# Nanobody substitutions at an interface with ribosomal protein bS16c

The target is small ribosomal subunit protein bS16c from Caryophyllales: MVKLRLKRCGRKQRAVYRIVAIDVRSRREGRDLQKVGFYDPIKNKTYLNVPAILYFIQKGAQPTETVYDILKRAAVFKEFHFNQTKFN

The starting binder is a nanobody (VHH): DVQLVESGGGLVQPGGSLRLSCAASGRTDYTKTTGWFRQAPGKEREFIGAIRLSDGSTYYAVSEKGRFTISRDNSKNTLYLQMNSLRPEDTAVYYCAASVLLKIRTSEMFYDYWGQGTLVTVSS

Predicted starting complex, target first:
Amino acid sequence: MVKLRLKRCGRKQRAVYRIVAIDVRSRREGRDLQKVGFYDPIKNKTYLNVPAILYFIQKGAQPTETVYDILKRAAVFKEFHFNQTKFN
Amino acid sequence: DVQLVESGGGLVQPGGSLRLSCAASGRTDYTKTTGWFRQAPGKEREFIGAIRLSDGSTYYAVSEKGRFTISRDNSKNTLYLQMNSLRPEDTAVYYCAASVLLKIRTSEMFYDYWGQGTLVTVSS
């Protein structure tokens, strides 16, 4: 089973997070399948590789609740503003 | 992008039955669970039940125990809600919703795609 989860990085008291796809059945320590994003809570900055995230979800990867919240707030699953705009 | 369109709502007498449909289109390969919610006037949206699309397993709200059945037609990308023994308190707008999560969730916050709703009125 592949999960999309936060992996804490950086120094103590200056934590930043990678969003990673990881096979939880794997016994390889610290080996991520792929980094798919970055979250800095101090600077309130989020970077998402949306095509990669959607690819993993399509293949059955499951975000943790924290990652899910990040993805939903970033409108990864919904094109609500873009699709609600009348361009045609 | 996933579009959901509910149909089959209408007026039905108490004790009657109704089958709602939810047609899914677009990038449906990202959605893993699909389910039904309803909202009666002046009330919050309420979970009815959902199905995991990969294996067809279902989960229903305890309050709807035994009266409602969720099924699907994979060839038409359509989800159904069979409602039996309908009562006036079942009067509501019924919504189809889909989630990218495999685990069936009962909170609307975990559902990413929503239809416009179809009105069901249960009255004499």
């Amino acid at each position: 089973m592949v999960k999309l989860r936060l992996k804490r990085c950086g120094r103590k008291q200056r934590a930043v997070y990678r969003i990673v796809a990881i096979d939880v059945r794997s016994r390889r320590e610290g080996r991520d399948l792929q980094k798919v994003g970055f979250y800095d809570p101090i600077k309130n900055k989020t970077y998402l590789n949306v095509p990669a995230i959607l690819y993993f979800i399509q293949k059955g990867a499951q975000p943790t609740e924290t990652v899910y919240d990040i993805l939903k707030r970033a409108a990864v699953f919904k094109e609500f503003h873009f699709n609600q705009t009348k361009f045609n | 992008d996933v579009q959901l369109v509910e149909s089959g709502g209408g007026l039905v007498q108490p004790g009657g039955s109704l089958r709602l449909s939810c047609a899914a289109s677009g990038r449906t390969d990202y959605t893993k669970t699909t389910g039904w919610f309803r909202q009666a006037p002046g009330k919050e949206r309420e979970f009815i039940g959902a199905i995991r699309l990969s294996d067809g397993s279902t989960y229903y709200a305890v309050s709807e125990k035994g009266r409602f059945t969720i099924s699907r037609d994979n060839s038409k990308n359509t989800l159904y809600l069979q409602m039996n023994s309908l009562r006036p308190e079942d009067t509501a707008v019924y919504y189809c919703a889909a989630s990218v999560l495999l685990k069936i969730r009962t909170s609307e916050m975990f559902y990413d795609y929503w239809g416009q709703g179809t009105l069901v009125t249960v009255s004499s």

The target site includes helical residues L54, I57, Q58, E65, Y68, D69 and K72, and loop residues Q62, P63 and F77. The binder's CDR1 loop lies against L54 and Q58, while its CDR3 loop covers most of the rest. Numbering is sequential along each chain, rather than by an antibody scheme.

All structures and outcomes here are computational predictions about the interface, not measurements. Each mutant is made from and compared with the incumbent, the best design so far.

## 1. Y30L

Problem: How does Y30L, in the binder's CDR1, compare with the starting design?

Solution: It ranks higher and becomes the incumbent. Tyrosine packs against target L54 and Q58; leucine keeps both and also reaches I57. The smaller, branched side chain probably fits this partly hydrophobic helix surface more closely.

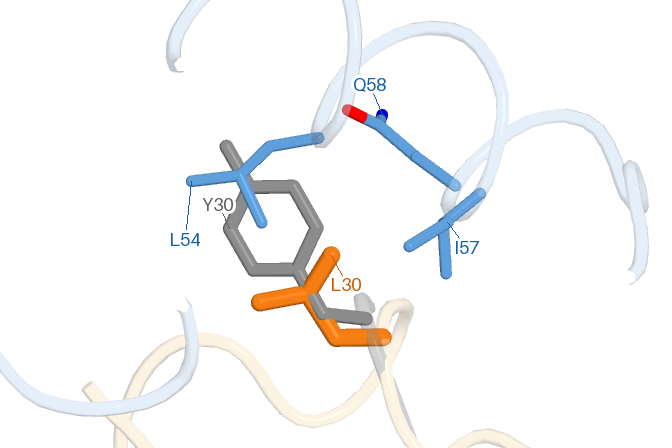
Y30L beside target L54, I57 and Q58, with the old side chain gray, the new one orange and target residues blue. Dashes in these pictures mark polar contacts in a single prediction; the discussion ignores those that don't recur across predictions.

## 2. V100W

Problem: What happens when V100W puts a large aromatic side chain in CDR3?

Solution: Predicted binding is greatly reduced. Valine nestles against target I57, Y68 and F77 while its backbone hydrogen-bonds to Q62. The mutant cannot be placed reliably, which suggests that tryptophan is too bulky for this space.

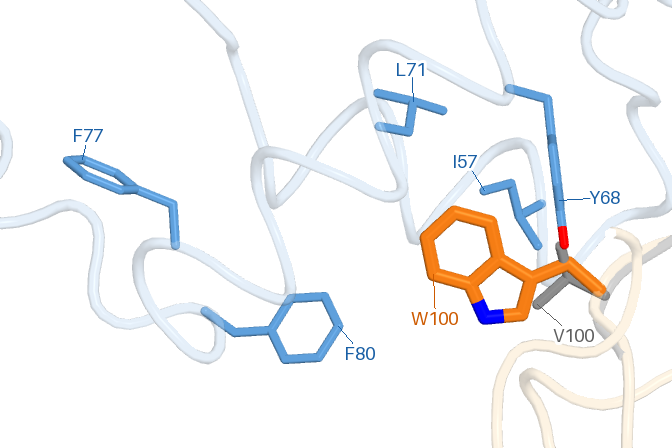
V100W with target I57, Y68, L71, F77 and F80.

## 3. V100E

Problem: How does a negative charge at that position, V100E, fare?

Solution: It ranks far lower. Valine's packing against target I57, Y68 and F77 gives way to an uncertain binding arrangement. Burying a carboxylate among these side chains would probably cost hydration without supplying a charged partner.

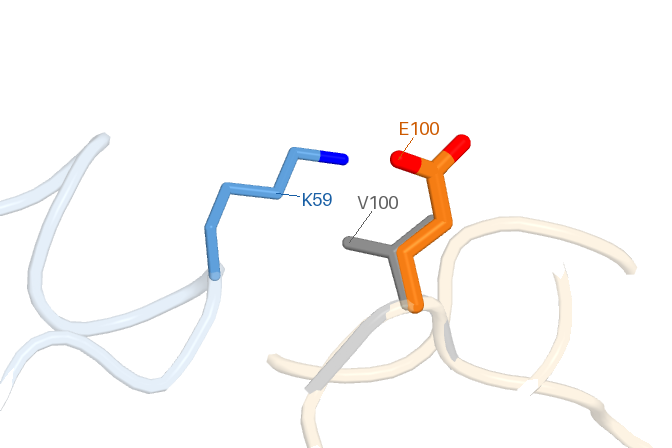
V100E with target K59, the old binder overlaid on the new pose.

## 4. V100M

Problem: Methionine is nonpolar and flexible. What does V100M do?

Solution: The substitution is predicted to be severely damaging. No dependable model shows what replaces valine's contacts. Hydrophobicity alone appears insufficient, and valine's short, branched shape may matter too.

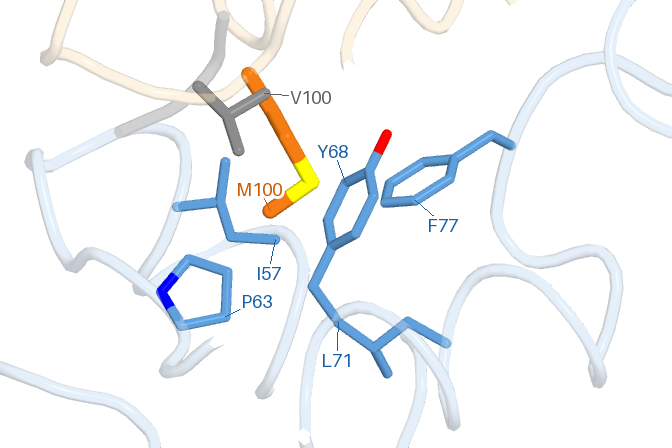
V100M with target I57, P63, Y68, L71 and F77.

## 5. L102N

Problem: Where does L102N, which puts a polar amide in CDR3, rank?

Solution: It ranks lower than the incumbent. Leucine and asparagine both rest against target Q62 and hydrogen-bond to it through their backbone, although the mutant binder shifts position. These unchanged contacts do not explain the drop.

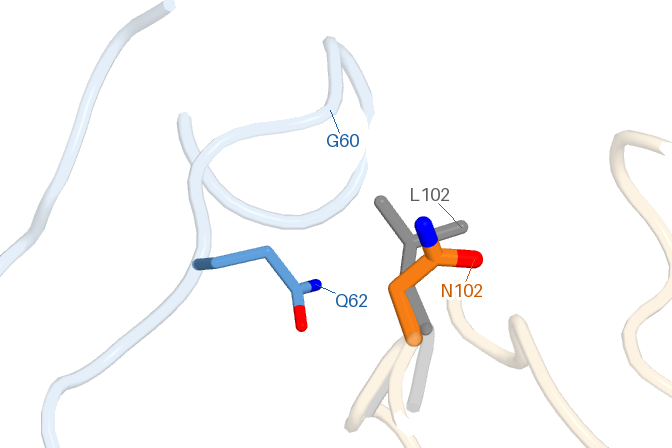
L102N with target G60 and Q62.

## 6. D112L

Problem: What follows when D112L swaps a CDR3 charge for a nonpolar side chain?

Solution: Predicted binding is sharply reduced. Aspartate hydrogen-bonds to target Y68, forms a salt bridge with K72 and packs against Y68 and F77. The mutant's placement is uncertain, but leucine's side chain can make neither polar interaction, a likely part of the cost.

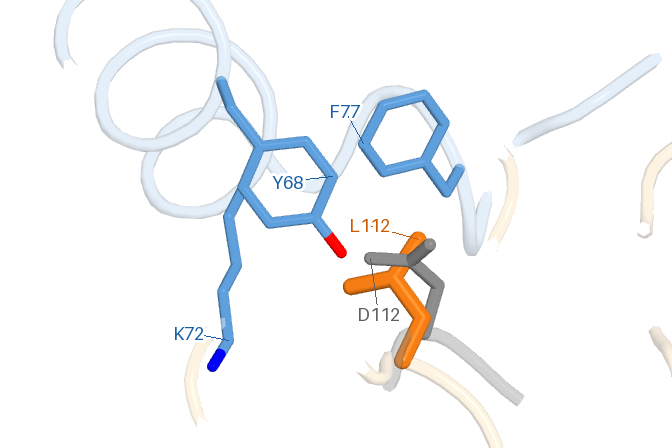
D112L with target Y68, K72 and F77.

## 7. D29S

Problem: How does D29S, giving CDR1 a small neutral residue, affect the design?

Solution: Predicted binding is improved, and D29S joins Y30L in the incumbent. Serine keeps aspartate's hydrogen bond to target Q58 but not its packing there, and binder K32 loses a hydrogen bond to the Q58 backbone. The contacts leave the gain unexplained; perhaps a neutral group is easier to desolvate here.

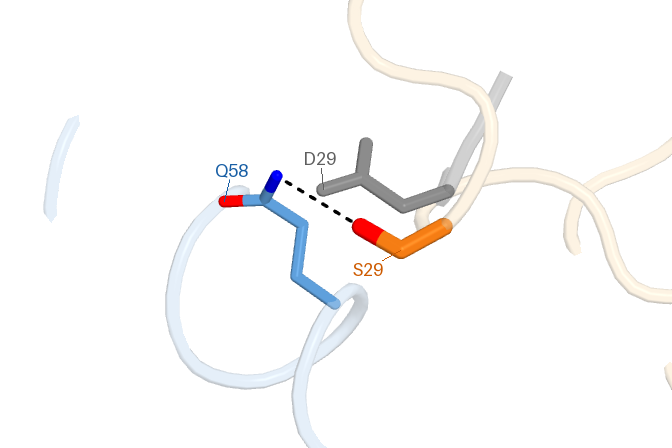
D29S with target Q58.

## 8. D112L

Problem: With S29 now in the binder, what does D112L do?

Solution: Again it ranks far lower. The incumbent's aspartate still links target Y68 and K72, whereas the leucine mutant has no trustworthy placement. The CDR1 change evidently does not compensate.

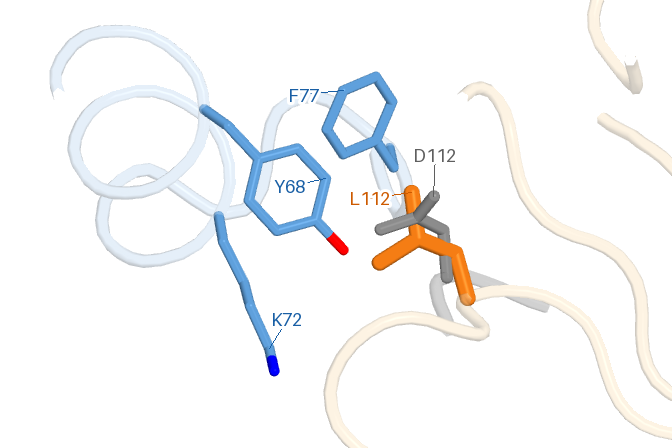
D112L alongside target Y68, K72 and F77.

## 9. D112V

Problem: Valine is shorter than leucine. How does D112V compare with the incumbent?

Solution: It is predicted to be strongly damaging. Valine still packs against target Y68 and F77, but aspartate's hydrogen bond and salt bridge disappear, as does the backbone hydrogen bond from binder Y111 to target K72. New hydrogen bonds, from binder K32 to the target Q58 backbone and from the binder M109 backbone to target Y68, apparently cannot offset this.

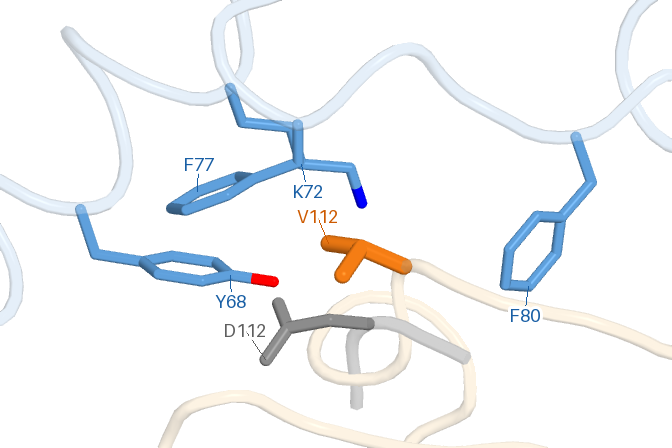
D112V with target Y68, K72, F77 and F80.

## 10. L101H

Problem: What is the effect of L101H, which brings an imidazole ring into CDR3?

Solution: The mutant ranks far lower. Leucine lies against the rings of target P63 and Y68, while histidine leaves the modelled complex in doubt. A flat, more polar side chain may be a poor match for that surface.

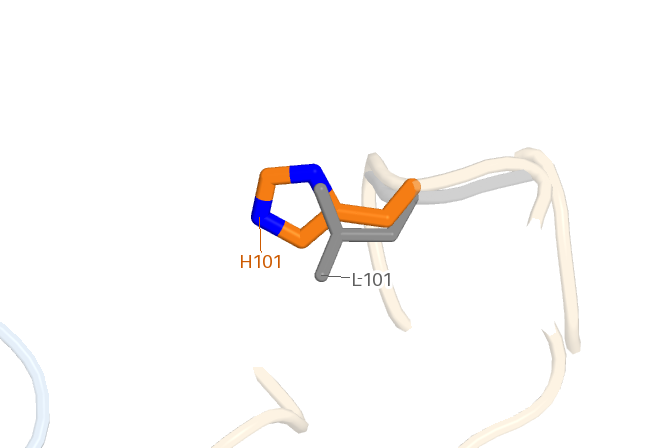
L101H, with the old binder overlaid on the new pose.

## 11. D112M

Problem: How does a long, flexible side chain fare in D112M?

Solution: Predicted binding is greatly reduced. Methionine cannot reproduce aspartate's polar links to target Y68 and K72, and no reliable arrangement emerges. Extra reach seems no substitute for that chemistry.

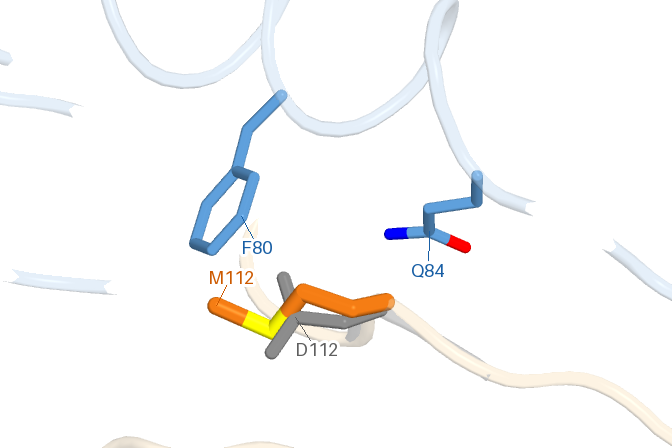
D112M with target F80 and Q84, the old binder superimposed on the new pose.

## 12. L30Y

Problem: What happens when L30Y restores the starting tyrosine next to binder S29?

Solution: This mutant ranks far lower. Tyrosine retains the packing against target L54 and Q58 but loses I57, and binder K32 loses its hydrogen bond to the I57 backbone. Together with Y30L, this suggests that a close approach to I57 matters.

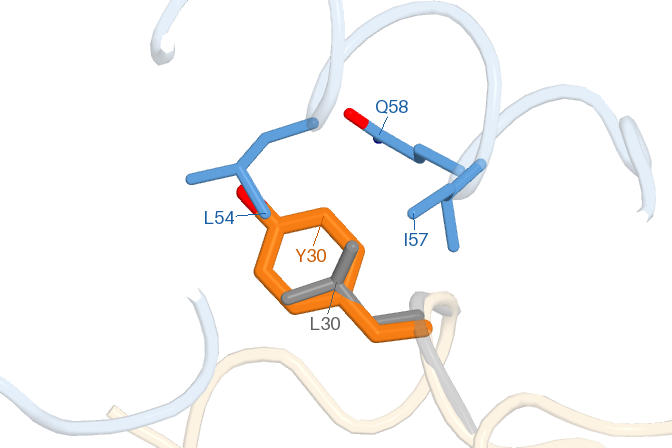
L30Y with target L54, I57 and Q58.

## 13. V100Q

Problem: Glutamine is polar but uncharged. What is expected of V100Q?

Solution: It is predicted to be very damaging. Valine's fit against target I57, Y68 and F77 has no convincing counterpart in the mutant. Charge alone therefore seems not to explain V100E, since glutamine shares glutamate's length and is also polar.

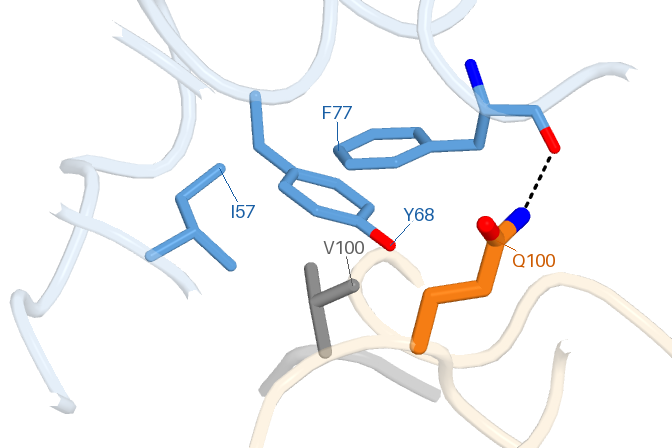
V100Q with target I57, Y68 and F77.

## 14. F110R

Problem: Where does F110R, exchanging a CDR3 aromatic ring for a positive charge, rank?

Solution: It ranks higher and is carried forward with Y30L and D29S. Arginine preserves phenylalanine's packing and backbone hydrogen bond with target Y68, and adds salt bridges to E65 and D69. The backbone of binder M109 also gains a hydrogen bond to Y68. Arginine probably suits this spot because its long stem can pack while its tip meets the acidic helix face.

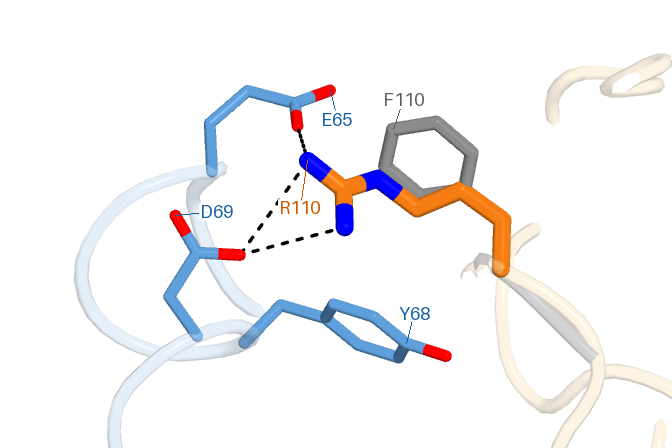
F110R with target E65, Y68 and D69.

## 15. D112A

Problem: What does trimming a CDR3 side chain to a methyl group, D112A, do?

Solution: Predicted binding is reduced. Alanine keeps only the packing against target F77, giving up aspartate's interactions with Y68 and K72. The penalty is milder than for leucine, valine or methionine, perhaps because nonpolar bulk adds its own cost, though the incumbent also differs.

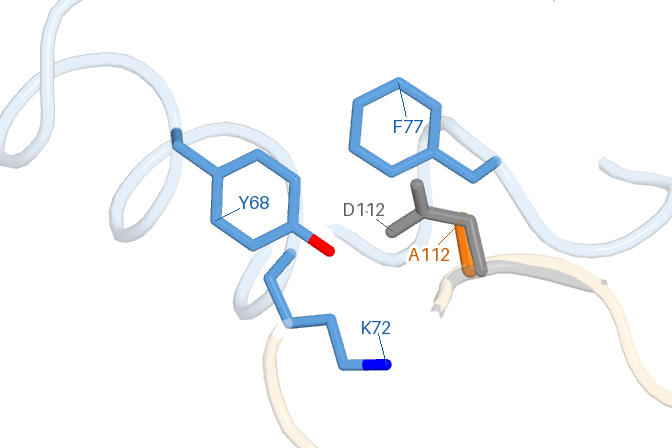
D112A with target Y68, K72 and F77.

## 16. V100T

Problem: V100T replaces one of valine's methyl groups with a hydroxyl. What is the result?

Solution: The mutant ranks far lower. Threonine keeps the packing against target I57 and F77 and the backbone hydrogen bond to Q62, but loses Y68. Binder M109 also loses its backbone hydrogen bond to Y68. Since the shape hardly changes, polarity is the likely cause.

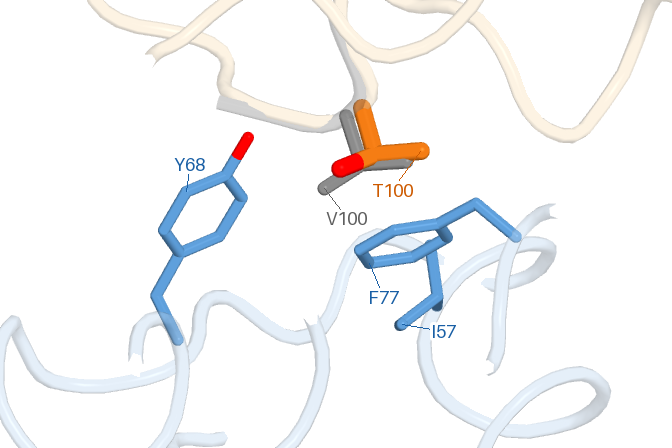
V100T with target I57, Y68 and F77.

## 17. R27K

Problem: How does R27K, exchanging one basic CDR1 residue for another, fare?

Solution: Predicted binding is essentially unchanged, so the incumbent keeps R27. Arginine packs against target L54 and hydrogen-bonds to Q58, whereas lysine only grazes Q58. The backbone hydrogen bond from binder M109 to target Y68 is also lost, suggesting that these contacts contribute little here.

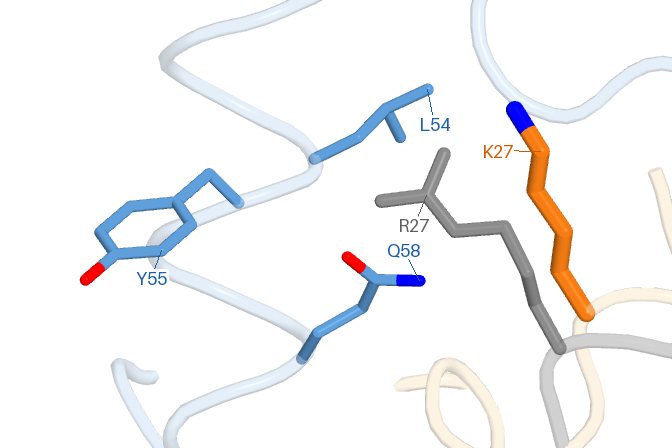
R27K with target L54, Y55 and Q58.

## The resulting design and what the target wants

The best design carries D29S, Y30L and F110R: DVQLVESGGGLVQPGGSLRLSCAASGRTSLTKTTGWFRQAPGKEREFIGAIRLSDGSTYYAVSEKGRFTISRDNSKNTLYLQMNSLRPEDTAVYYCAASVLLKIRTSEMRYDYWGQGTLVTVSS

It ranks far higher than the start, and its interface is predicted with confidence.

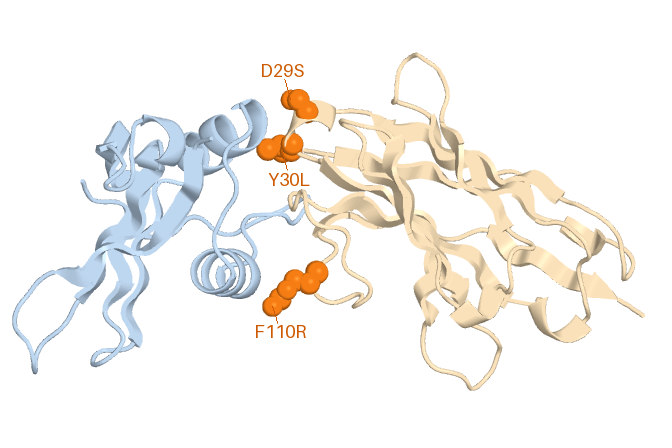
The whole final complex, with the target pale blue, the binder pale orange and side chains that differ from the start as orange spheres.

The predictions favor a compact, nonpolar CDR3 core, with binder V100 against target I57, Y68 and F77, and binder L101 against target P63 and Y68. Leucine is also preferred to asparagine at binder position 102, beside target Q62.

Around that core they favor complementary charges: binder D112 pairs with target K72 and hydrogen-bonds to Y68, while binder R110 meets target E65 and D69. In CDR1, they favor leucine at position 30, reaching target I57, and a small neutral serine at 29, beside target Q58. Binder position 27 tolerates arginine or lysine.

For predicted binding, the binder changes to avoid are larger or more polar side chains at 100, histidine at 101, tyrosine at 30 and nonpolar replacements for D112.